User: What surface does this minibinder cover on its target, the abasic site processing protein from Hyphomicrobiales?

Target: MCGRFTQTYTWAEIHAMYNLVPATPRNLQPRYNIAPTTQIGVVTQAGNDLTYSEMRWSLVPSWFKDSIKKAPFGHNARAEGVATSGMFKVPLQRQRCLIPATGFFEWTGQKGDKLPWFISAKDGRPLTFAGIYDRWRDRETGDEITSCAIITCDANSFMRGIHTRMPVILQEKNWREWLAEPRIDLLKPAPGDDLQAWRVSTNVNSSRYQGDDTMQPIAEIGTLV

Starting binder: MARAWPERVFRPIARAYLAFYEEYRRKKGPGSSDEEIEAAFREVQPFRGLERYLPRLRRLPRR

Predicted starting complex, target first:
Amino acid sequence: MCGRFTQTYTWAEIHAMYNLVPATPRNLQPRYNIAPTTQIGVVTQAGNDLTYSEMRWSLVPSWFKDSIKKAPFGHNARAEGVATSGMFKVPLQRQRCLIPATGFFEWTGQKGDKLPWFISAKDGRPLTFAGIYDRWRDRETGDEITSCAIITCDANSFMRGIHTRMPVILQEKNWREWLAEPRIDLLKPAPGDDLQAWRVSTNVNSSRYQGDDTMQPIAEIGTLV
Amino acid sequence: MARAWPERVFRPIARAYLAFYEEYRRKKGPGSSDEEIEAAFREVQPFRGLERYLPRLRRLPRR
Repeated sequence: MCGRFTQTYTWAEIHAMYNLVPATPRNLQPRYNIAPTTQIGVVTQAGNDLTYSEMRWSLVPSWFKDSIKKAPFGHNARAEGVATSGMFKVPLQRQRCLIPATGFFEWTGQKGDKLPWFISAKDGRPLTFAGIYDRWRDRETGDEITSCAIITCDANSFMRGIHTRMPVILQEKNWREWLAEPRIDLLKPAPGDDLQAWRVSTNVNSSRYQGDDTMQPIAEIGTLV
Repeated sequence: MARAWPERVFRPIARAYLAFYEEYRRKKGPGSSDEEIEAAFREVQPFRGLERYLPRLRRLPRR
């Protein structure tokens, strides 16, 4: 499943990419190793405009009645079940979003010897994931939490060499269609010919590692696999 | 802005390639051919999509 990704674009870059409103400059901090339950940048529709805000990555359904610490894992929603899931069906119908990613990580190999890959667009532009979100109020603290899930699907032929699943990656022509309607027909594997992947340092394996080199390709004579 | 995106891909690849090139020649000798070094790079970095960058990588200044 998609469990780690990056957001290292600047405000100027992401603002221009999505034509965001308001245009007021923001100082986005680059995120080099994003894990579930952390805040992430998310694009939503407000009227005819696209806006950028932060949400918790791992959807907490609005009906959840216990401590946030006991919330189920909600960072991925499988496209094949999203329309009927008690956790995701209402967010699918009402609260869709786009999740920009500079790229994402997936691992090959066996437990104890996992080797990370960084997957990104060949042209270097951020990927756009299909997402859904919900609003939950913590009954103990009164805090309201907006949280999101990345929708996933079966891997395309490119990704199958790395992992069996991939995020649903939307083409630009489908961004507003997804935001406007619960278009389940869009929740399918993207073609693989626009993707690339390279091996990166195992430093990224720890979700606590936040060094700025997580996307750097490695190439050492002693690293033959 | 459009031109900035491809450089974000090329620069890290070029850094890795040049560092590998220098290390390879140090360990295997200065007579190693560019073709030999390129083949070795592809073996240690099974980079899916490397082919689109090879012409530009081959033109990088060498040490």

Model: It covers the target's strand around Trp198 and a largely nonpolar loop from Gln216 to Leu224, along with Glu13 and the loop from Lys122 to Pro126. All structures and binding outcomes here are computed, with no experiment behind them.

User: Would changing the binder's tyrosine 24 to glutamate disrupt binding?

Model: Yes, predicted binding weakens. Tyr24, in the first helix, rests against target Ile221, whereas glutamate finds no lasting partner, probably because its charge suits that nonpolar side chain poorly. Binder Glu23, Phe41 and Glu43 lose contacts too. The starting design remains the parent, meaning the best so far.

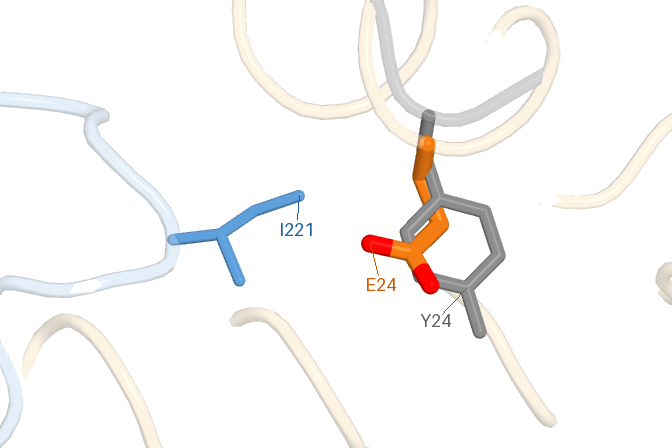
Tyrosine 24 to glutamate beside target Ile221, with the old side chain gray, the new one orange and the target blue. Here and below, any dashes link polar atoms that lie close in one sampled model; only those that persist from model to model count as bonds in the text.

User: Which binds more strongly, glutamine 45 to arginine or the parent?

Model: The parent, by a wide predicted margin. From a binder loop, Gln45 lies against target Trp198 and Arg199 and hydrogen-bonds to the backbone of Arg199 and Ile218. The variant cannot be placed reliably. Arginine may be unable to reproduce those bonds, and it brings a like charge near Arg199.

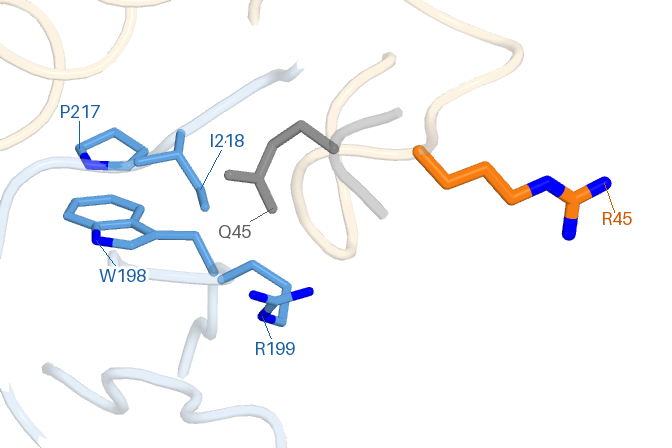
Glutamine 45 to arginine, with target Trp198, Arg199 and Ile218.

User: Would arginine 8 to phenylalanine bind better or worse than the parent?

Model: Far worse, as modelled. This first-helix position trades a salt bridge with target Glu13 for packing against target Thr102 and Met215, and binder Glu43 leaves target Leu224. The new packing apparently cannot replace the charge pair.

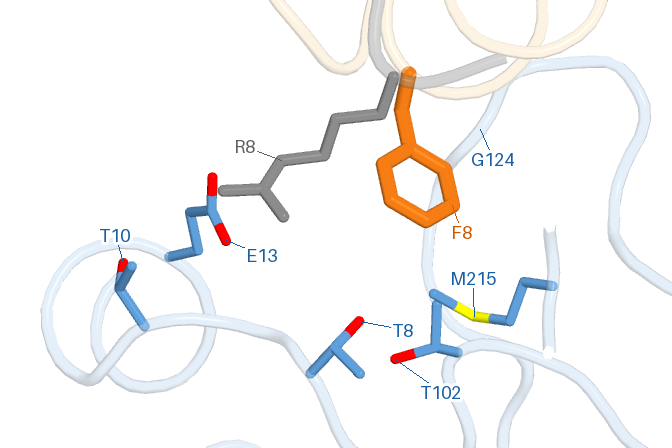
Arginine 8 to phenylalanine, with target Glu13, Thr102 and Met215.

User: Would tyrosine 53 to isoleucine disrupt binding?

Model: Yes, a severe loss is predicted. Tyr53, in the third helix, hydrogen-bonds to the target's Gln196 and Lys122 backbone. Isoleucine, shorter and without a hydroxyl, holds no stable contact. Binder Pro6, Ile13 and Val44 gain contacts, but binder Trp5 loses target Glu13, Gly124 and Arg125, suggesting a wider shift.

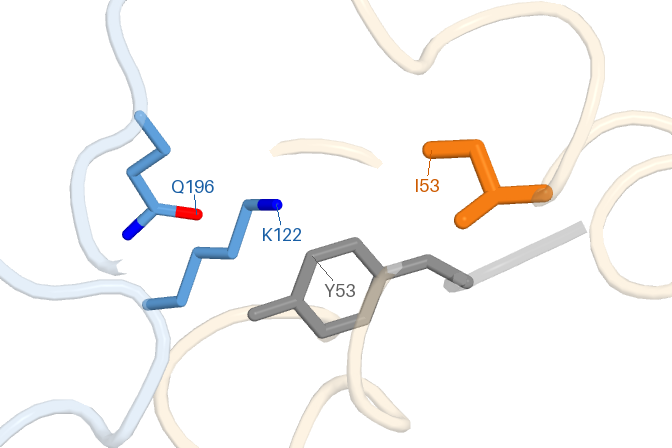
Tyrosine 53 to isoleucine, with target Lys122 and Gln196.

User: How does phenylalanine 20 to aspartate rank against the parent?

Model: The parent is expected to bind far more strongly. Phe20, in the first helix, covers target Ala219 and Ile221, while the variant has no dependable bound arrangement. Burying a small charged group in place of that ring is probably costly.

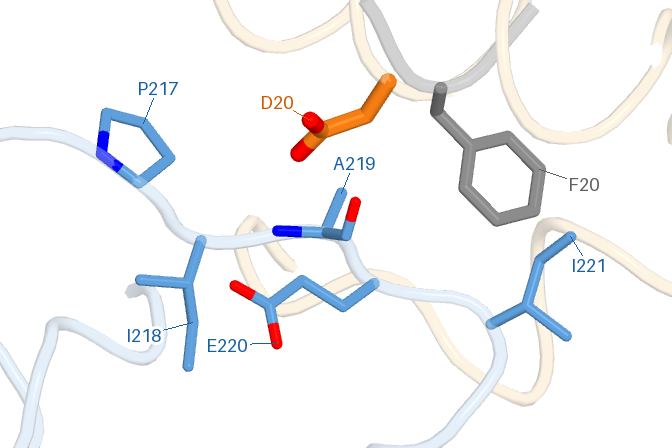
Phenylalanine 20 to aspartate, overlaid on the parent's pose, with target Ala219 and Ile221.

User: Would proline 6 to aspartate plus proline 12 to valine bind better or worse?

Model: Much worse than the parent, by prediction. In the first helix, Pro6 only grazes target Asp123, while Pro12 meets target Pro217 and hydrogen-bonds through its backbone to target Gln216. The variant's placement is uncertain. The two aspartates might repel, but neither edit can be blamed alone.

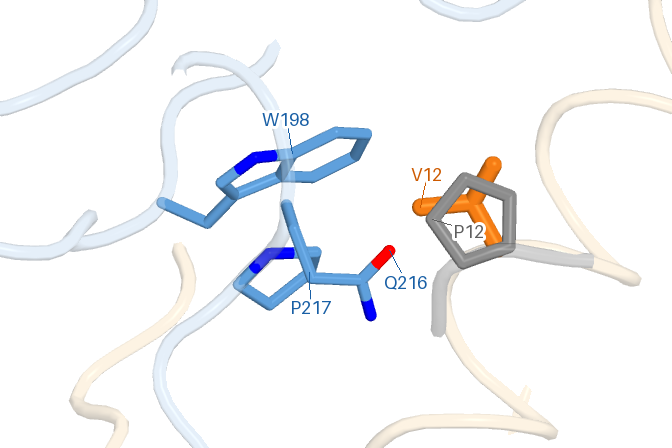
Proline 12 to valine, with target Trp198, Gln216 and Pro217.

User: Would proline 12 to leucine disrupt binding?

Model: No, it enhances predicted binding, and this variant becomes the parent. Leu12 keeps the same contacts with target Gln216 and Pro217, so these don't explain the gain. Leucine may suit the helix better than proline or beta-branched valine.

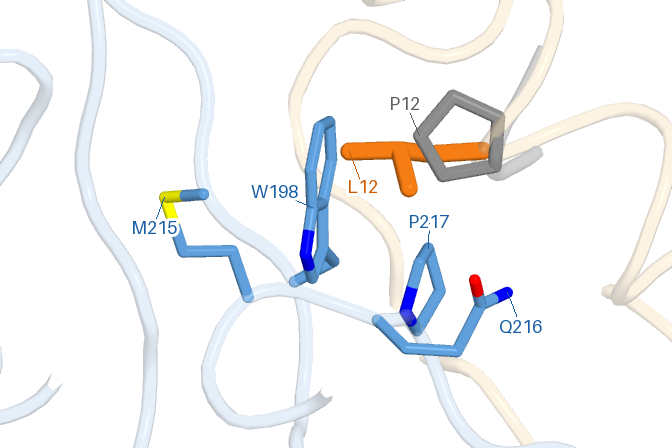
Proline 12 to leucine, with target Gln216 and Pro217.

User: Which is stronger, the new parent or alanine 40 to phenylalanine with valine 44 to alanine?

Model: The parent, in the predictions. In the second helix, Phe40 settles against target Leu224, which Ala40 hardly reaches. Position 44 keeps target Ala219 but loses Leu224, and binder Phe47 gains packing against target Ala197. The ring may not compensate for the lost valine, though the two effects aren't separated.

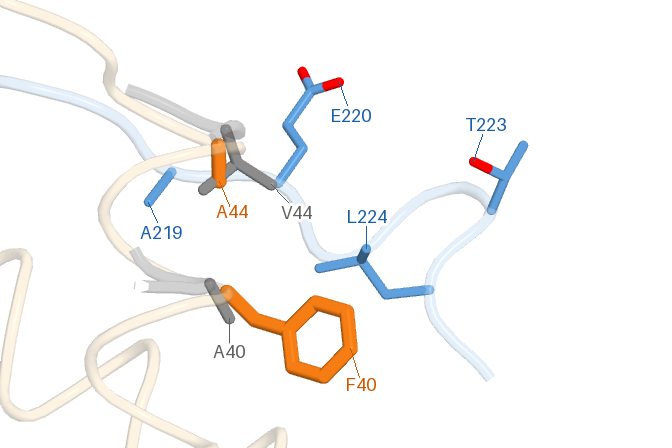
Alanine 40 to phenylalanine and valine 44 to alanine, with target Ala219 and Leu224.

User: Would arginine 3 to serine bind better or worse?

Model: Neither; predicted binding is about the same. Neither residue engages the target consistently from this spot early in the first helix, which plausibly explains the tolerance. The parent keeps Arg3.

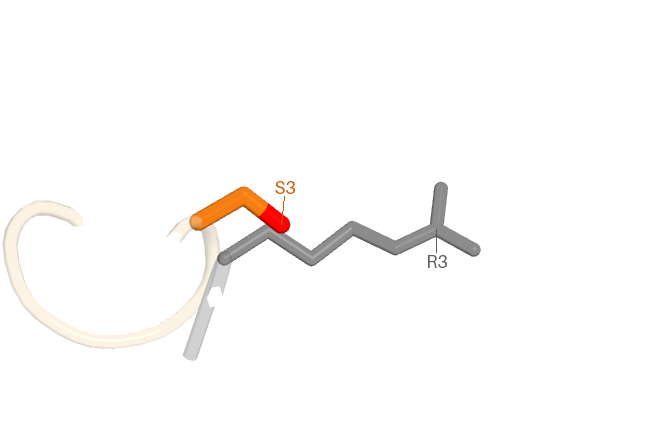
Arginine 3 to serine, with no target residue near enough to draw.

User: Would valine 44 to leucine disrupt binding?

Model: Yes, computed binding is weaker. Leucine keeps valine's contacts with target Ala219 and Leu224 and adds Ile218. However, binder Phe41 comes off Ala219, and binder Gln45 stops packing against target Trp198. The extra bulk may displace its neighbours.

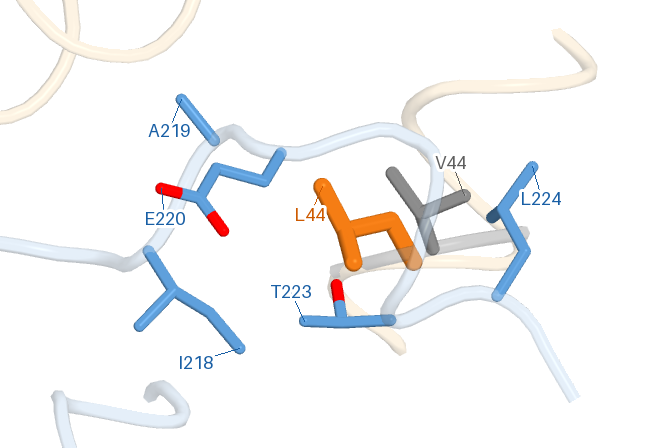
Valine 44 to leucine, with target Ile218, Ala219 and Leu224.

User: How does proline 6 to lysine rank against the parent?

Model: The variant appears stronger in the predictions and is carried forward. Where proline only brushes target Asp123, Lys6 packs against it and forms a backbone-to-backbone hydrogen bond. Lysine has the backbone NH that proline lacks, and its charge may suit the aspartate, although no salt bridge appears.

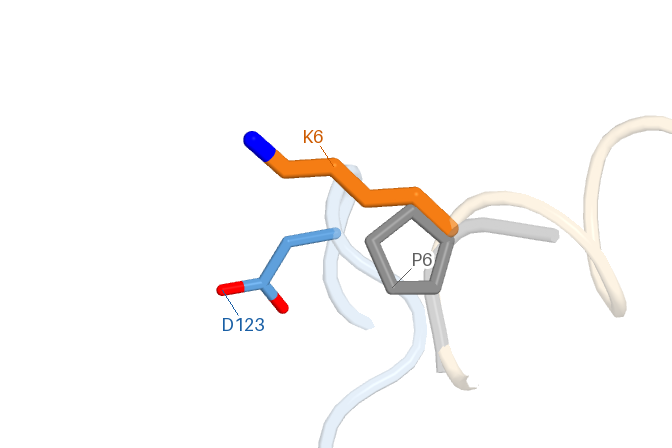
Proline 6 to lysine, with target Asp123.

User: Would lysine 6 to valine bind better or worse?

Model: Worse than the parent, as modelled. Valine retains both the backbone bond and the packing with target Asp123, while binder Tyr53 loses its hold on target Gln196. This suggests that lysine's charge or flexibility matters beyond the backbone bond.

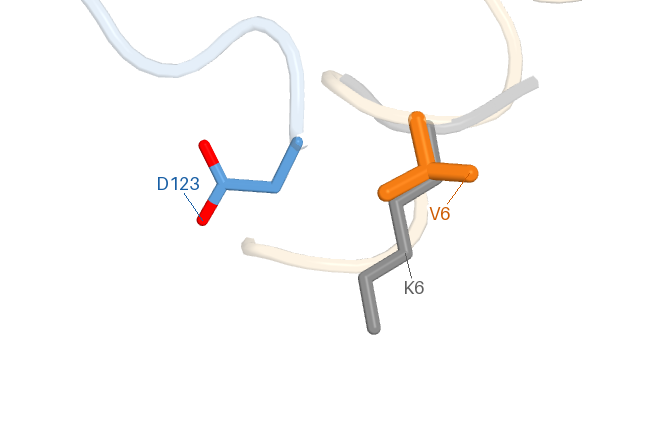
Lysine 6 to valine, with target Asp123.

User: With Lys6 in the parent, would valine 44 to leucine disrupt binding?

Model: Yes, predicted binding falls sharply. Leucine touches target Ala219 and Leu224 as valine does, but binder Phe41 again loses Ala219. The repeated loss supports the idea that this position has little spare room.

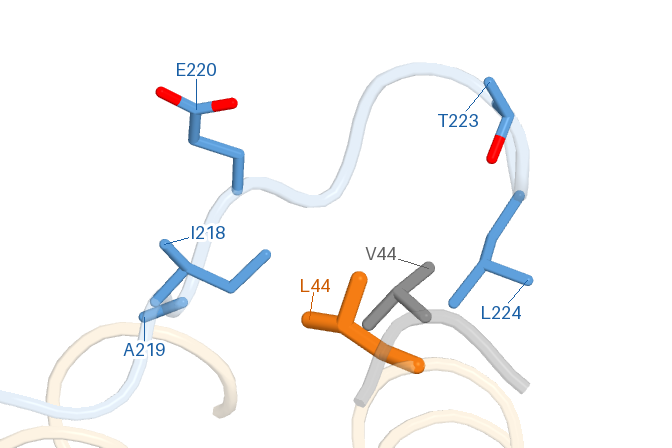
Valine 44 to leucine, with target Ile218, Ala219 and Leu224.

User: Which binds more strongly, arginine 48 to leucine with glycine 49 to proline, or the parent?

Model: The variant is predicted to be stronger and becomes the parent. In this binder loop, Arg48 touches target Phe158 and hydrogen-bonds to its backbone. Leu48 instead lies against target Trp198 and Pro217, keeping the backbone bond to target Ala197. Pro49 meets target Gln196, where glycine has no steady partner.

Binder Phe47 gains target Trp117 and Gly161, and binder Leu12 gains packing against target Gln216. Meanwhile, binder Phe41 and Val44 lose target Ala219, and binder Pro46 loses target Arg199. Nonpolar burial and a stiffer loop may both help, but the credit cannot be divided.

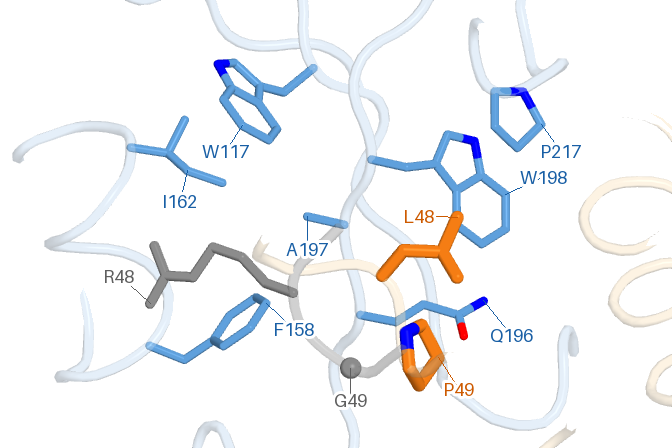
Arginine 48 to leucine and glycine 49 to proline, with target Phe158, Gln196, Trp198 and Pro217.

User: Would isoleucine 13 to phenylalanine plus tyrosine 17 to phenylalanine bind better or worse?

Model: Worse than the parent, by prediction. In the first helix, Phe13 keeps isoleucine's contact with target Trp198 and adds Pro217, but binder Val9 loses Trp198. Position 17 has no lasting target contact either way. Crowding around Trp198 is possible, though neither edit is tested alone.

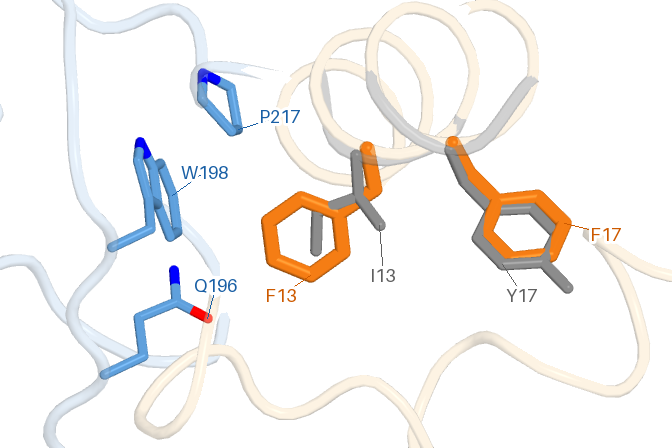
Isoleucine 13 to phenylalanine and tyrosine 17 to phenylalanine, with target Gln196, Trp198 and Pro217.

User: Which design is best overall?

Model: The one combining proline 12 to leucine, proline 6 to lysine, arginine 48 to leucine and glycine 49 to proline. Its interface is modelled confidently, and its predicted binding is far better than the starting design's.

Final binder: MARAWKERVFRLIARAYLAFYEEYRRKKGPGSSDEEIEAAFREVQPFLPLERYLPRLRRLPRR

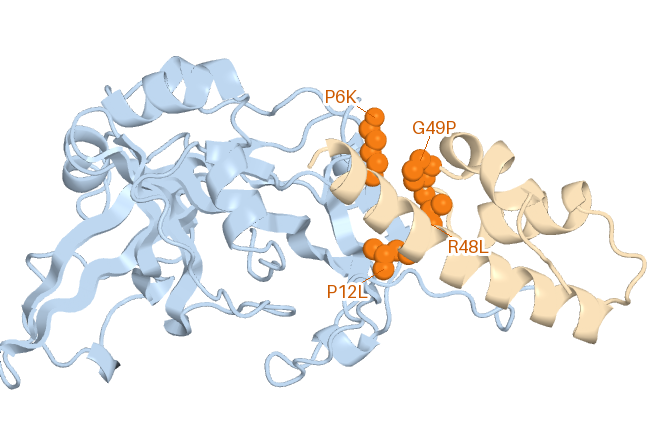
The whole final complex, with the target pale blue, the binder pale orange and side chains that differ from the start as orange spheres.

User: What does this target want from a binder?

Model: The predictions favor nonpolar cover anchored by specific polar contacts. On the binder, that means aromatic Phe20 and Tyr24 over target Ile221, Arg8 paired with target Glu13, and Gln45 bonded to the target backbone. They also favor binder Lys6 beside target Asp123, Leu12 at target Gln216, and the Leu48 and Pro49 pair around target Trp198 and Gln196. Tyrosine is preferred to isoleucine at binder position 53, although it is not among the final design's contacts.

They disfavor acidic residues at binder positions 20 and 24, losing the salt bridge at 8, arginine at 45, and enlarging Val44 to leucine. Added bulk deserves caution, because a side chain can gain a contact while its neighbours lose theirs.